The target is a peptidase M23 domain-containing protein from Micrococcales.

Target sequence: MMKIFTLLALLLSIGETAFSVPEIWAEPVPYFEVERSFIAPVTAKGSGHRGLDFVVEDDQSVLAPVGGVVTFEGIVVDRSVVTFRTNAGLLVSFEQVCSLVSPGQQITGSKPVGTRCTTHDSFSEHCQKCVHLSVRSEFGYLNPELFLGTLEPSVLKL

Starting minibinder: MNEEEKVEPLIVIFSAVMAQAKTKEERKEVLENFKKRYGKKYFLLMLLKMFKKFMLSEKAEKISPEELRKELRKLVEEDEKAQ

Co-folded model of the target and the binder:
Amino acid sequence: MMKIFTLLALLLSIGETAFSVPEIWAEPVPYFEVERSFIAPVTAKGSGHRGLDFVVEDDQSVLAPVGGVVTFEGIVVDRSVVTFRTNAGLLVSFEQVCSLVSPGQQITGSKPVGTRCTTHDSFSEHCQKCVHLSVRSEFGYLNPELFLGTLEPSVLKL
Amino acid sequence: MNEEEKVEPLIVIFSAVMAQAKTKEERKEVLENFKKRYGKKYFLLMLLKMFKKFMLSEKAEKISPEELRKELRKLVEEDEKAQ
């Protein structure tokens, strides 16, 4: 009804405090450290950064941040990729990860899904130990930090 | 899957897309896209549940009651004109 949309327009008008993403995801590694943040492209074809890059040490497994079903594992162009669909319907992909899971497999939060592996010389010069994490919906790519509870602005650098 | 089971996943996606939107115009577009994609009924149920969760949260306590009443009065007046 029109009245319900009007009430939610009120919530939008009073600012971002009315809407916050539930912090339901676990960090994919201990001591989670983001090396390159998500950068929404200015245009639909802009460069941006459609996910984030984080450090994974050689002896660490990459953990599922949330539960879901594995939809893909394999090489895409020049990178090893693991993708799963969350229970909410989001697609979560790790790039430069060799899979420990198979398509169709159900996974839960904090379960290992792979280890960092570089199948090509395609990593950036700034982070040889990085894995790329992306989150997307049918409406586009989303900043993974919205889910991980690592948003610096929300805590004012505590 | 029943209607209530569909609403909780929608809240996750909608909240993230809304939190990422930078302008009021972008947020309005998100509202319209979700209504079109999921249908009016499920979208309205999602919005009602989100509104209830917000009103019970600590974040609602930080909103000035006078600002809230003023904004609510404006929205009611706009609804009455649209009818």
């Amino acid at each position: 009804m029109m009245k319900i949309f009007t009430l939610l327009a009120l919530l939008l008008s009073i600012g971002e405090t009315a809407f916050s993403v539930p912090e339901i995801w676990a960090e994919p590694v201990p001591y989670f450290e983001v090396e390159r943040s998500f950068i929404a492209p200015v245009t639909a074809k802009g460069s941006g950064h459609r996910g984030l890059d984080f450090v994974v040490e050689d002896d660490q497994s990459v953990l599922a941040p949330v539960g879901g079903v594995v939809t893909f594992e394999g090489i895409v162009v020049d990178r090893s990729v693991v993708t799963f669909r969350t229970n909410a319907g989001l697609l979560v992909s790790f790039e430069q990860v060799c899979s420990l899971v198979s398509p169709g497999q159900q996974i839960t939060g904090s379960k290992p899904v792979g280890t960092r592996c570089t199948t090509h010389d395609s990593f950036s010069e700034h982070c040889q130990k990085c894995v790329h994490l992306s989150v997307r919906s049918e409406f586009g790519y989303l900043n993974p930090e919205l889910f991980l509870g690592t948003l610096e602005p929300s805590v004012l650098k505590l | 899957m029943n209607e209530e089971e569909k609403v909780e996943p929608l809240i996750v996606i909608f909240s993230a897309v809304m939190a990422q939107a930078k302008t009021k115009e972008e947020r309005k577009e998100v509202l319209e896209n979700f209504k079109k994609r999921y249908g009016k009924k499920y979208f309205l149920l999602m919005l009602l549940k989100m509104f209830k969760k917000f009103m019970l949260s600590e974040k609602a306590e930080k909103i000035s009651p006078e600002e809230l009443r003023k904004e609510l009065r404006k929205l009611v007046e706009e609804d009455e004109k649209a009818q």

All structures and binding outcomes described here are computed predictions, not measurements.

## Variant 1: positions 13 and 20

Leucine in place of Ile13 and lysine in place of Gln20 on the binder send predicted binding far below the reference, initially the starting design. Ile13 contacts target Leu90, while Gln20 lies against target Phe38 and Leu142 and hydrogen-bonds to the backbone of Tyr141 and Asn143. The variant has no reliable pose. Lysine cannot both donate and accept hydrogen bonds as glutamine does, although either change could be responsible.

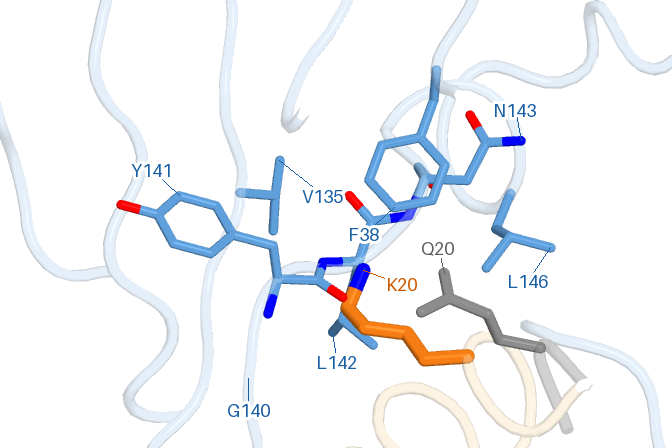
Lysine (orange) in place of Gln20 (gray), overlaid on the reference pose beside target Phe38, Tyr141 and Asn143 (blue). The close-ups each come from a single predicted structure, whose polar contacts are dashed; the text follows the consensus of the predictions, so the two can differ.

## Variant 2: positions 15, 20, 50 and 77

With tyrosine in place of Ser15 and Gln20, and lysine in place of Met50 and Glu77, the binder shows a large predicted loss in affinity. It cannot be placed with confidence. Losing Gln20's hydrogen bonds and putting a charge where Met50 meets target Phe19 are both plausible causes.

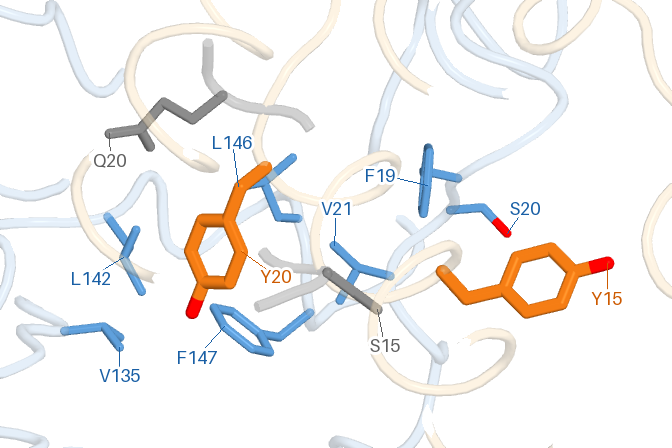
Tyrosines in place of Ser15 and Gln20, overlaid near target Phe19, Val21 and Leu142.

## Variant 3: positions 15, 37, 44 and 54

With tryptophan in place of Ser15, lysine in place of Arg37, phenylalanine in place of Leu44 and tyrosine in place of Phe54, predicted binding falls. Ser15 only grazes the target, whereas Trp15 meets its Phe19, Val21, Pro22, Leu146 and Pro153. Lys37 keeps the salt bridge to target Glu138, Phe44 shifts from target Ile4 to Leu7, and Tyr54 retains its partners. These contacts do not explain the decline.

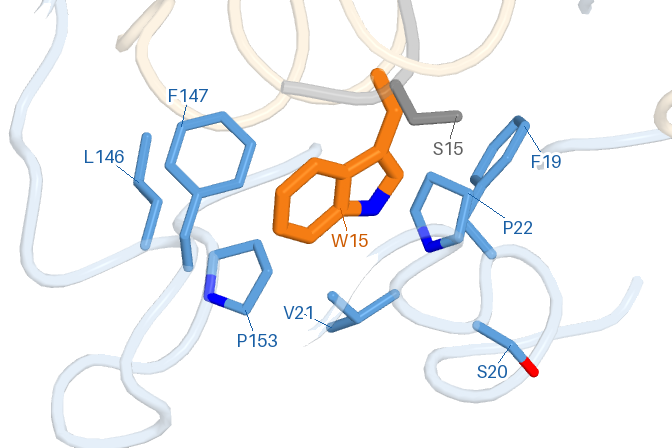
Tryptophan in place of Ser15, with target Phe19, Val21, Pro22 and Leu146.

## Variant 4: position 75

With isoleucine in place of Leu75, the binder is predicted to match the reference, which is retained. Contact with target Thr6 and Leu10 persists while that with Leu7 disappears, suggesting that a similar hydrophobic side chain suffices.

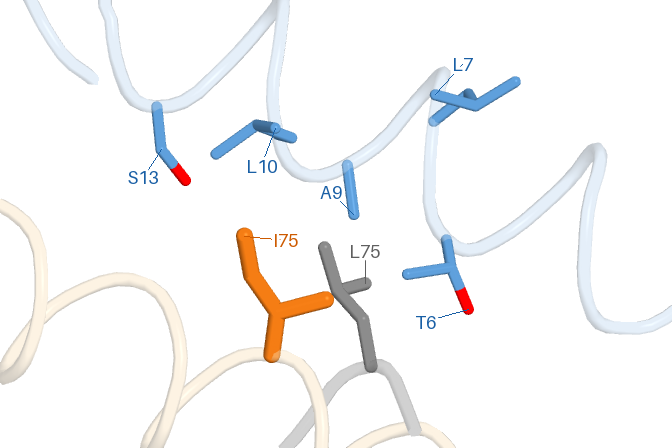
Isoleucine in place of Leu75, with target Thr6, Leu7 and Leu10.

## Variant 5: positions 37 and 54

Methionine in place of Arg37 and valine in place of Phe54 bring modelled binding down. Met37 still touches target Phe139 but, being neutral, forfeits the salt bridge to Glu138. The smaller Val54 loses target Ile14 and Ala18. Either loss could account for the result.

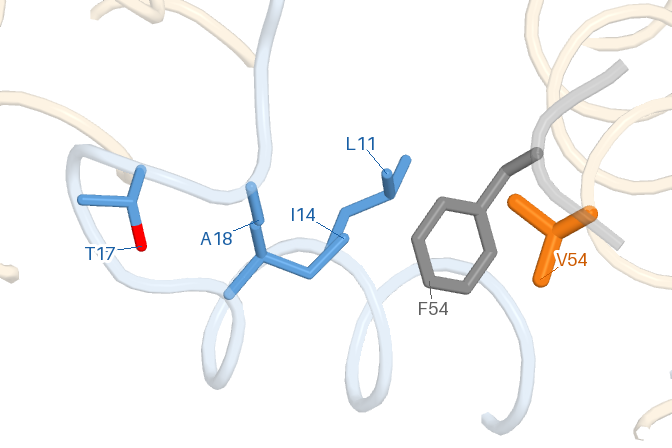
Valine in place of Phe54, with target Ile14 and Ala18.

## Variant 6: positions 31 and 44

With glutamate in place of Leu31 and isoleucine in place of Leu44, expected affinity is on a par with the reference, and neither change is kept. Ile44 preserves contact with target Ile4, and binder Phe54 gains target Thr17. Glu31 loses target Leu12, apparently a dispensable contact.

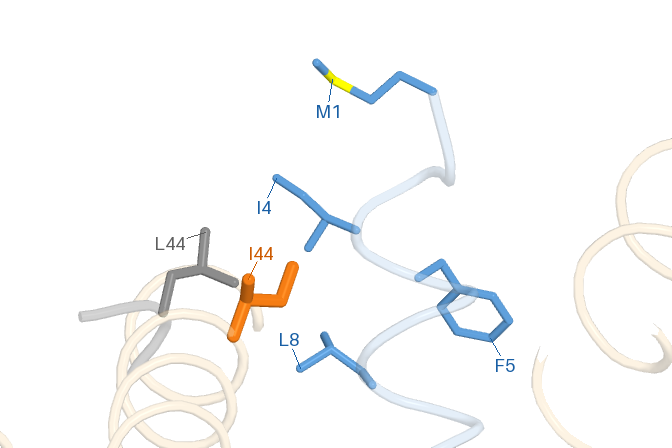
Isoleucine in place of Leu44, with target Ile4 and Leu8.

## Variant 7: positions 24, 44, 68 and 75

With glutamate in place of Lys24, arginine in place of Leu44, asparagine in place of Leu68 and glycine in place of Leu75, predicted binding falls sharply. No dependable pose emerges. The leucines face the target's hydrophobic N-terminal helix, Leu68 only marginally. Removing them probably strips away nonpolar packing, and glycine may also destabilize the binder's fourth helix.

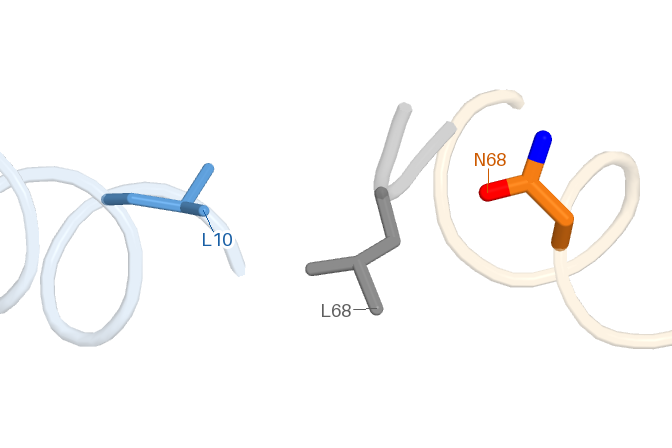
Asparagine in place of Leu68, overlaid near target Leu10.

## Variant 8: positions 16 and 24

With arginine in place of Ala16 and isoleucine in place of Lys24, the binder is predicted to underperform the reference by a wide margin. Ala16 nestles against target Leu142 and Phe147, whereas Lys24 has no lasting partner. The new pose is uncertain, but a long, charged side chain probably fits poorly against that hydrophobic pair.

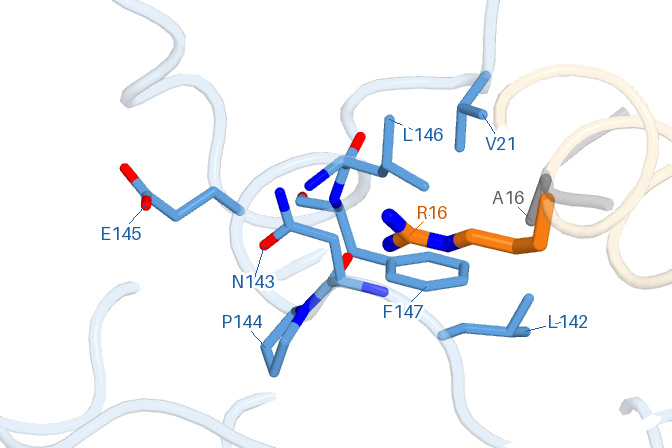
Arginine in place of Ala16, overlaid near target Leu142 and Phe147.

## Variant 9: positions 33 and 59

Lysine in place of Asn33 and glutamate in place of Lys59 raise predicted binding, making this the new reference. Lys33 only brushes target Phe139, against which Asn33 rests, and Glu59 loses the binder loop's hydrogen bond to target Ser20. The contacts leave the gain unexplained.

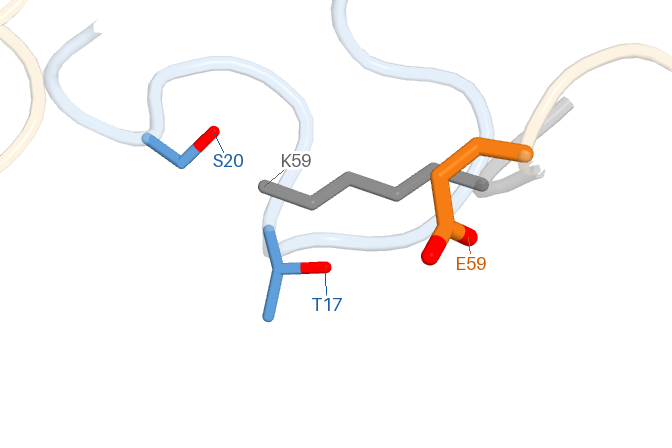
Glutamate in place of Lys59, with target Thr17 and Ser20.

## Variant 10: position 67

With isoleucine in place of Glu67, the binder shows about the same computed affinity, and the change is dropped. Glu67 has no consistent partner, while Ile67 reaches the target's terminal Leu158, a contact that seems to add little.

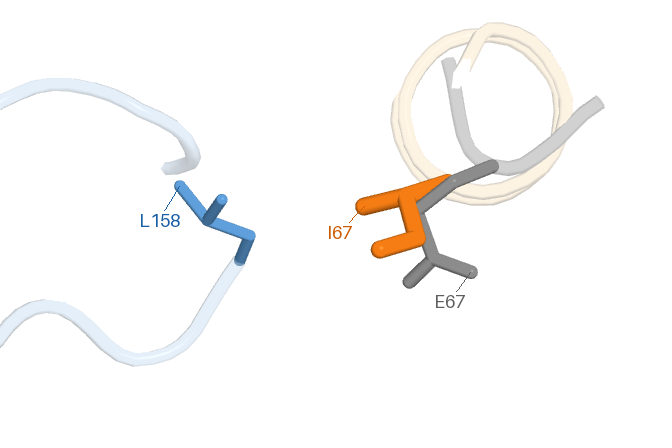
Isoleucine in place of Glu67 near target Leu158, with the old binder overlaid on the new pose.

## Variant 11: position 17

With histidine in place of Val17, predicted binding rises, and the change is carried forward. Valine scarcely reaches target Ser137 and Leu142. Histidine hydrogen-bonds to Ser137 and lies against target Phe139, Gly140 and Leu142. Its polar ring appears to suit a site offering a hydroxyl beside nonpolar surface.

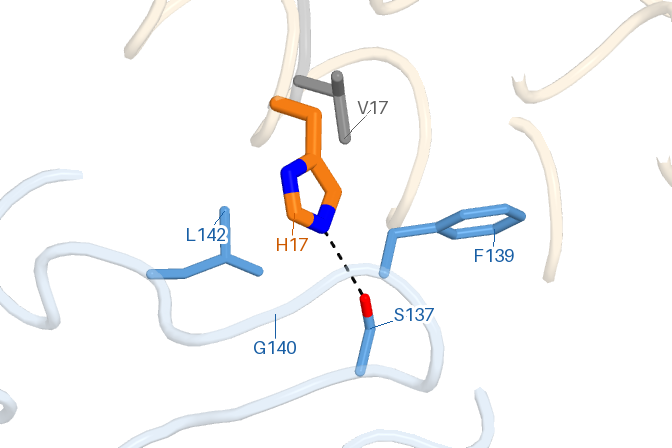
Histidine in place of Val17, with target Ser137, Phe139, Gly140 and Leu142.

## Variant 12: positions 15, 16, 33 and 54

With tyrosine in place of Ser15 and Ala16, phenylalanine in place of Lys33 and glutamine in place of Phe54, the binder is predicted to fall far short of the reference. Its placement is unresolved. As in variant 8, a bulky residue 16 may crowd target Leu142 and Phe147, though neither variant isolates that change.

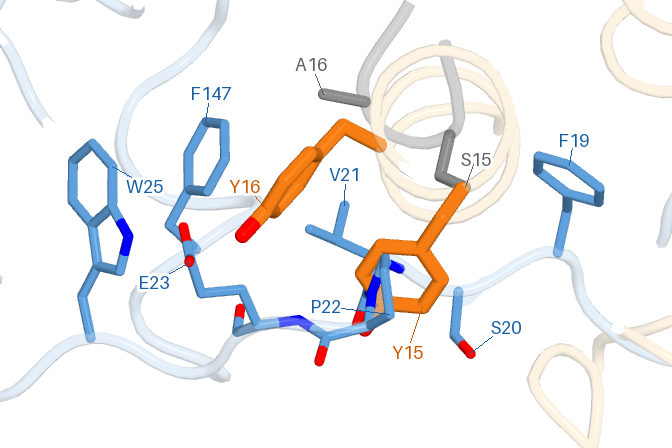
Tyrosines in place of Ser15 and Ala16, overlaid near target Val21, Pro22 and Phe147.

## Variant 13: positions 9 and 59

Alanine in place of Pro9 and lysine in place of Glu59 lift modelled binding, and both are kept. Ala9 retains contact with target Ala88 and may steady the binder's first helix. Lys59 regains its hydrogen bond to target Ser20 and touches Thr17, while binder Leu31 and Phe43 add contacts with the target's N-terminal helix. Since the opposite change at position 59 also accompanies a gain, lysine cannot safely be credited.

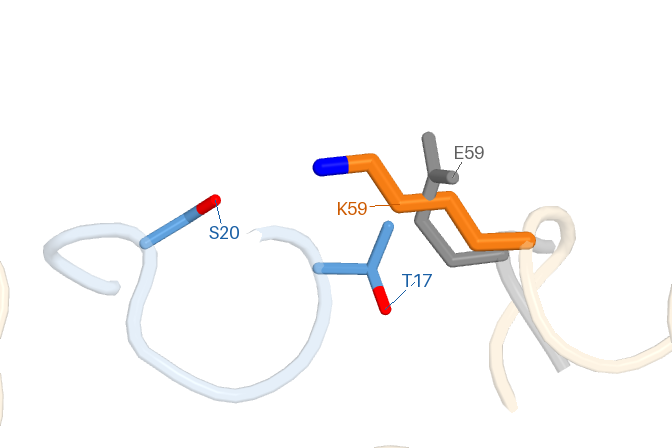
Lysine in place of Glu59, with target Thr17 and Ser20.

## Variant 14: positions 31, 38, 54 and 68

With glycine in place of Leu31, histidine in place of Tyr38, arginine in place of Phe54 and valine in place of Leu68, the binder gains predicted affinity and becomes the reference. Positions 31, 38 and 68 largely withdraw from the target, and hydrogen bonds to target Glu138 and Ser20 disappear. Residue 54 moves from target Ile14, Thr17 and Ala18 to Phe19. Binder Ala19 and Arg27 also reach that ring as Phe14 leaves it, and Arg27 hydrogen-bonds to target Ser154. This rearrangement may outweigh the losses.

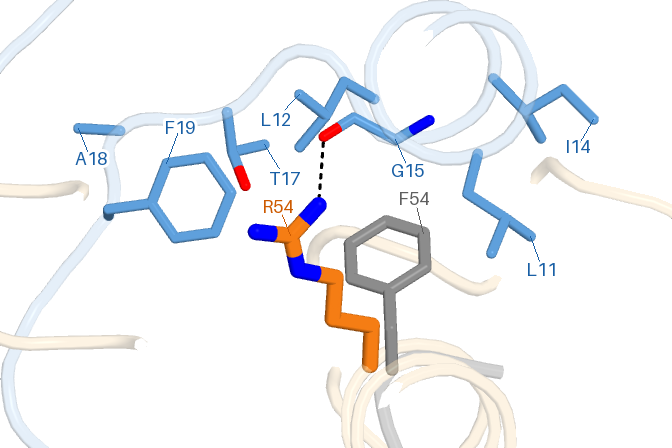
Arginine in place of Phe54, with target Ile14, Ala18 and Phe19.

## Variant 15: position 17

With valine in place of His17, predicted binding falls, so histidine stays. The hydrogen bond to target Ser137 and close contact with Phe139 and Leu142 are lost, as is binder Arg27's bond to target Ser154. This reversal supports the interpretation of variant 11.

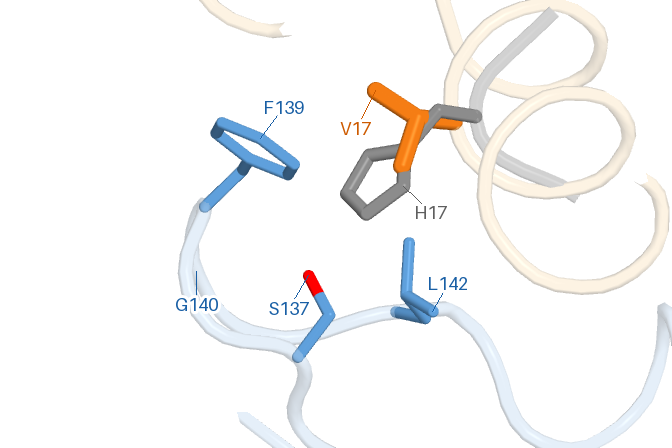
Valine in place of His17, with target Ser137, Phe139 and Leu142.

## What the predictions favor

Variant 14 is the best design, with a confidently modelled interface and predicted binding far above the start.

Final sequence: MNEEEKVEALIVIFSAHMAQAKTKEERKEVGEKFKKRHGKKYFLLMLLKMFKKRMLSEKAEKISPEEVRKELRKLVEEDEKAQ

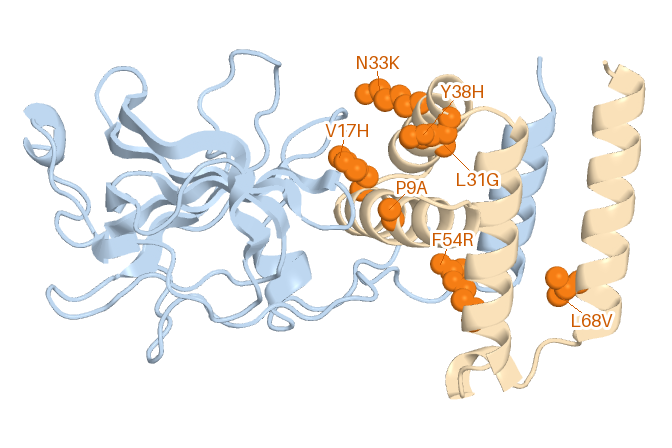
The final complex, with the target pale blue, the binder pale orange and side chains differing from the start as orange spheres.

The predictions favor a first helix fitted closely around target Leu142. The clearest preference is for histidine at binder position 17, bonding to target Ser137. Combined changes suggest keeping a small residue at 16, glutamine at 20 for the target backbone, and a positive charge at 37 opposite target Glu138. Binder leucines 47, 72 and 75 cover the target's hydrophobic N-terminal helix, with isoleucine tolerated at 75, while Met18, Ala19, Arg27, Met50 and Arg54 surround target Phe19.

The predictions disfavor variants that put bulky residues at 15 or 16, replace Gln20, or exchange several helix-facing leucines together for polar residues and glycine.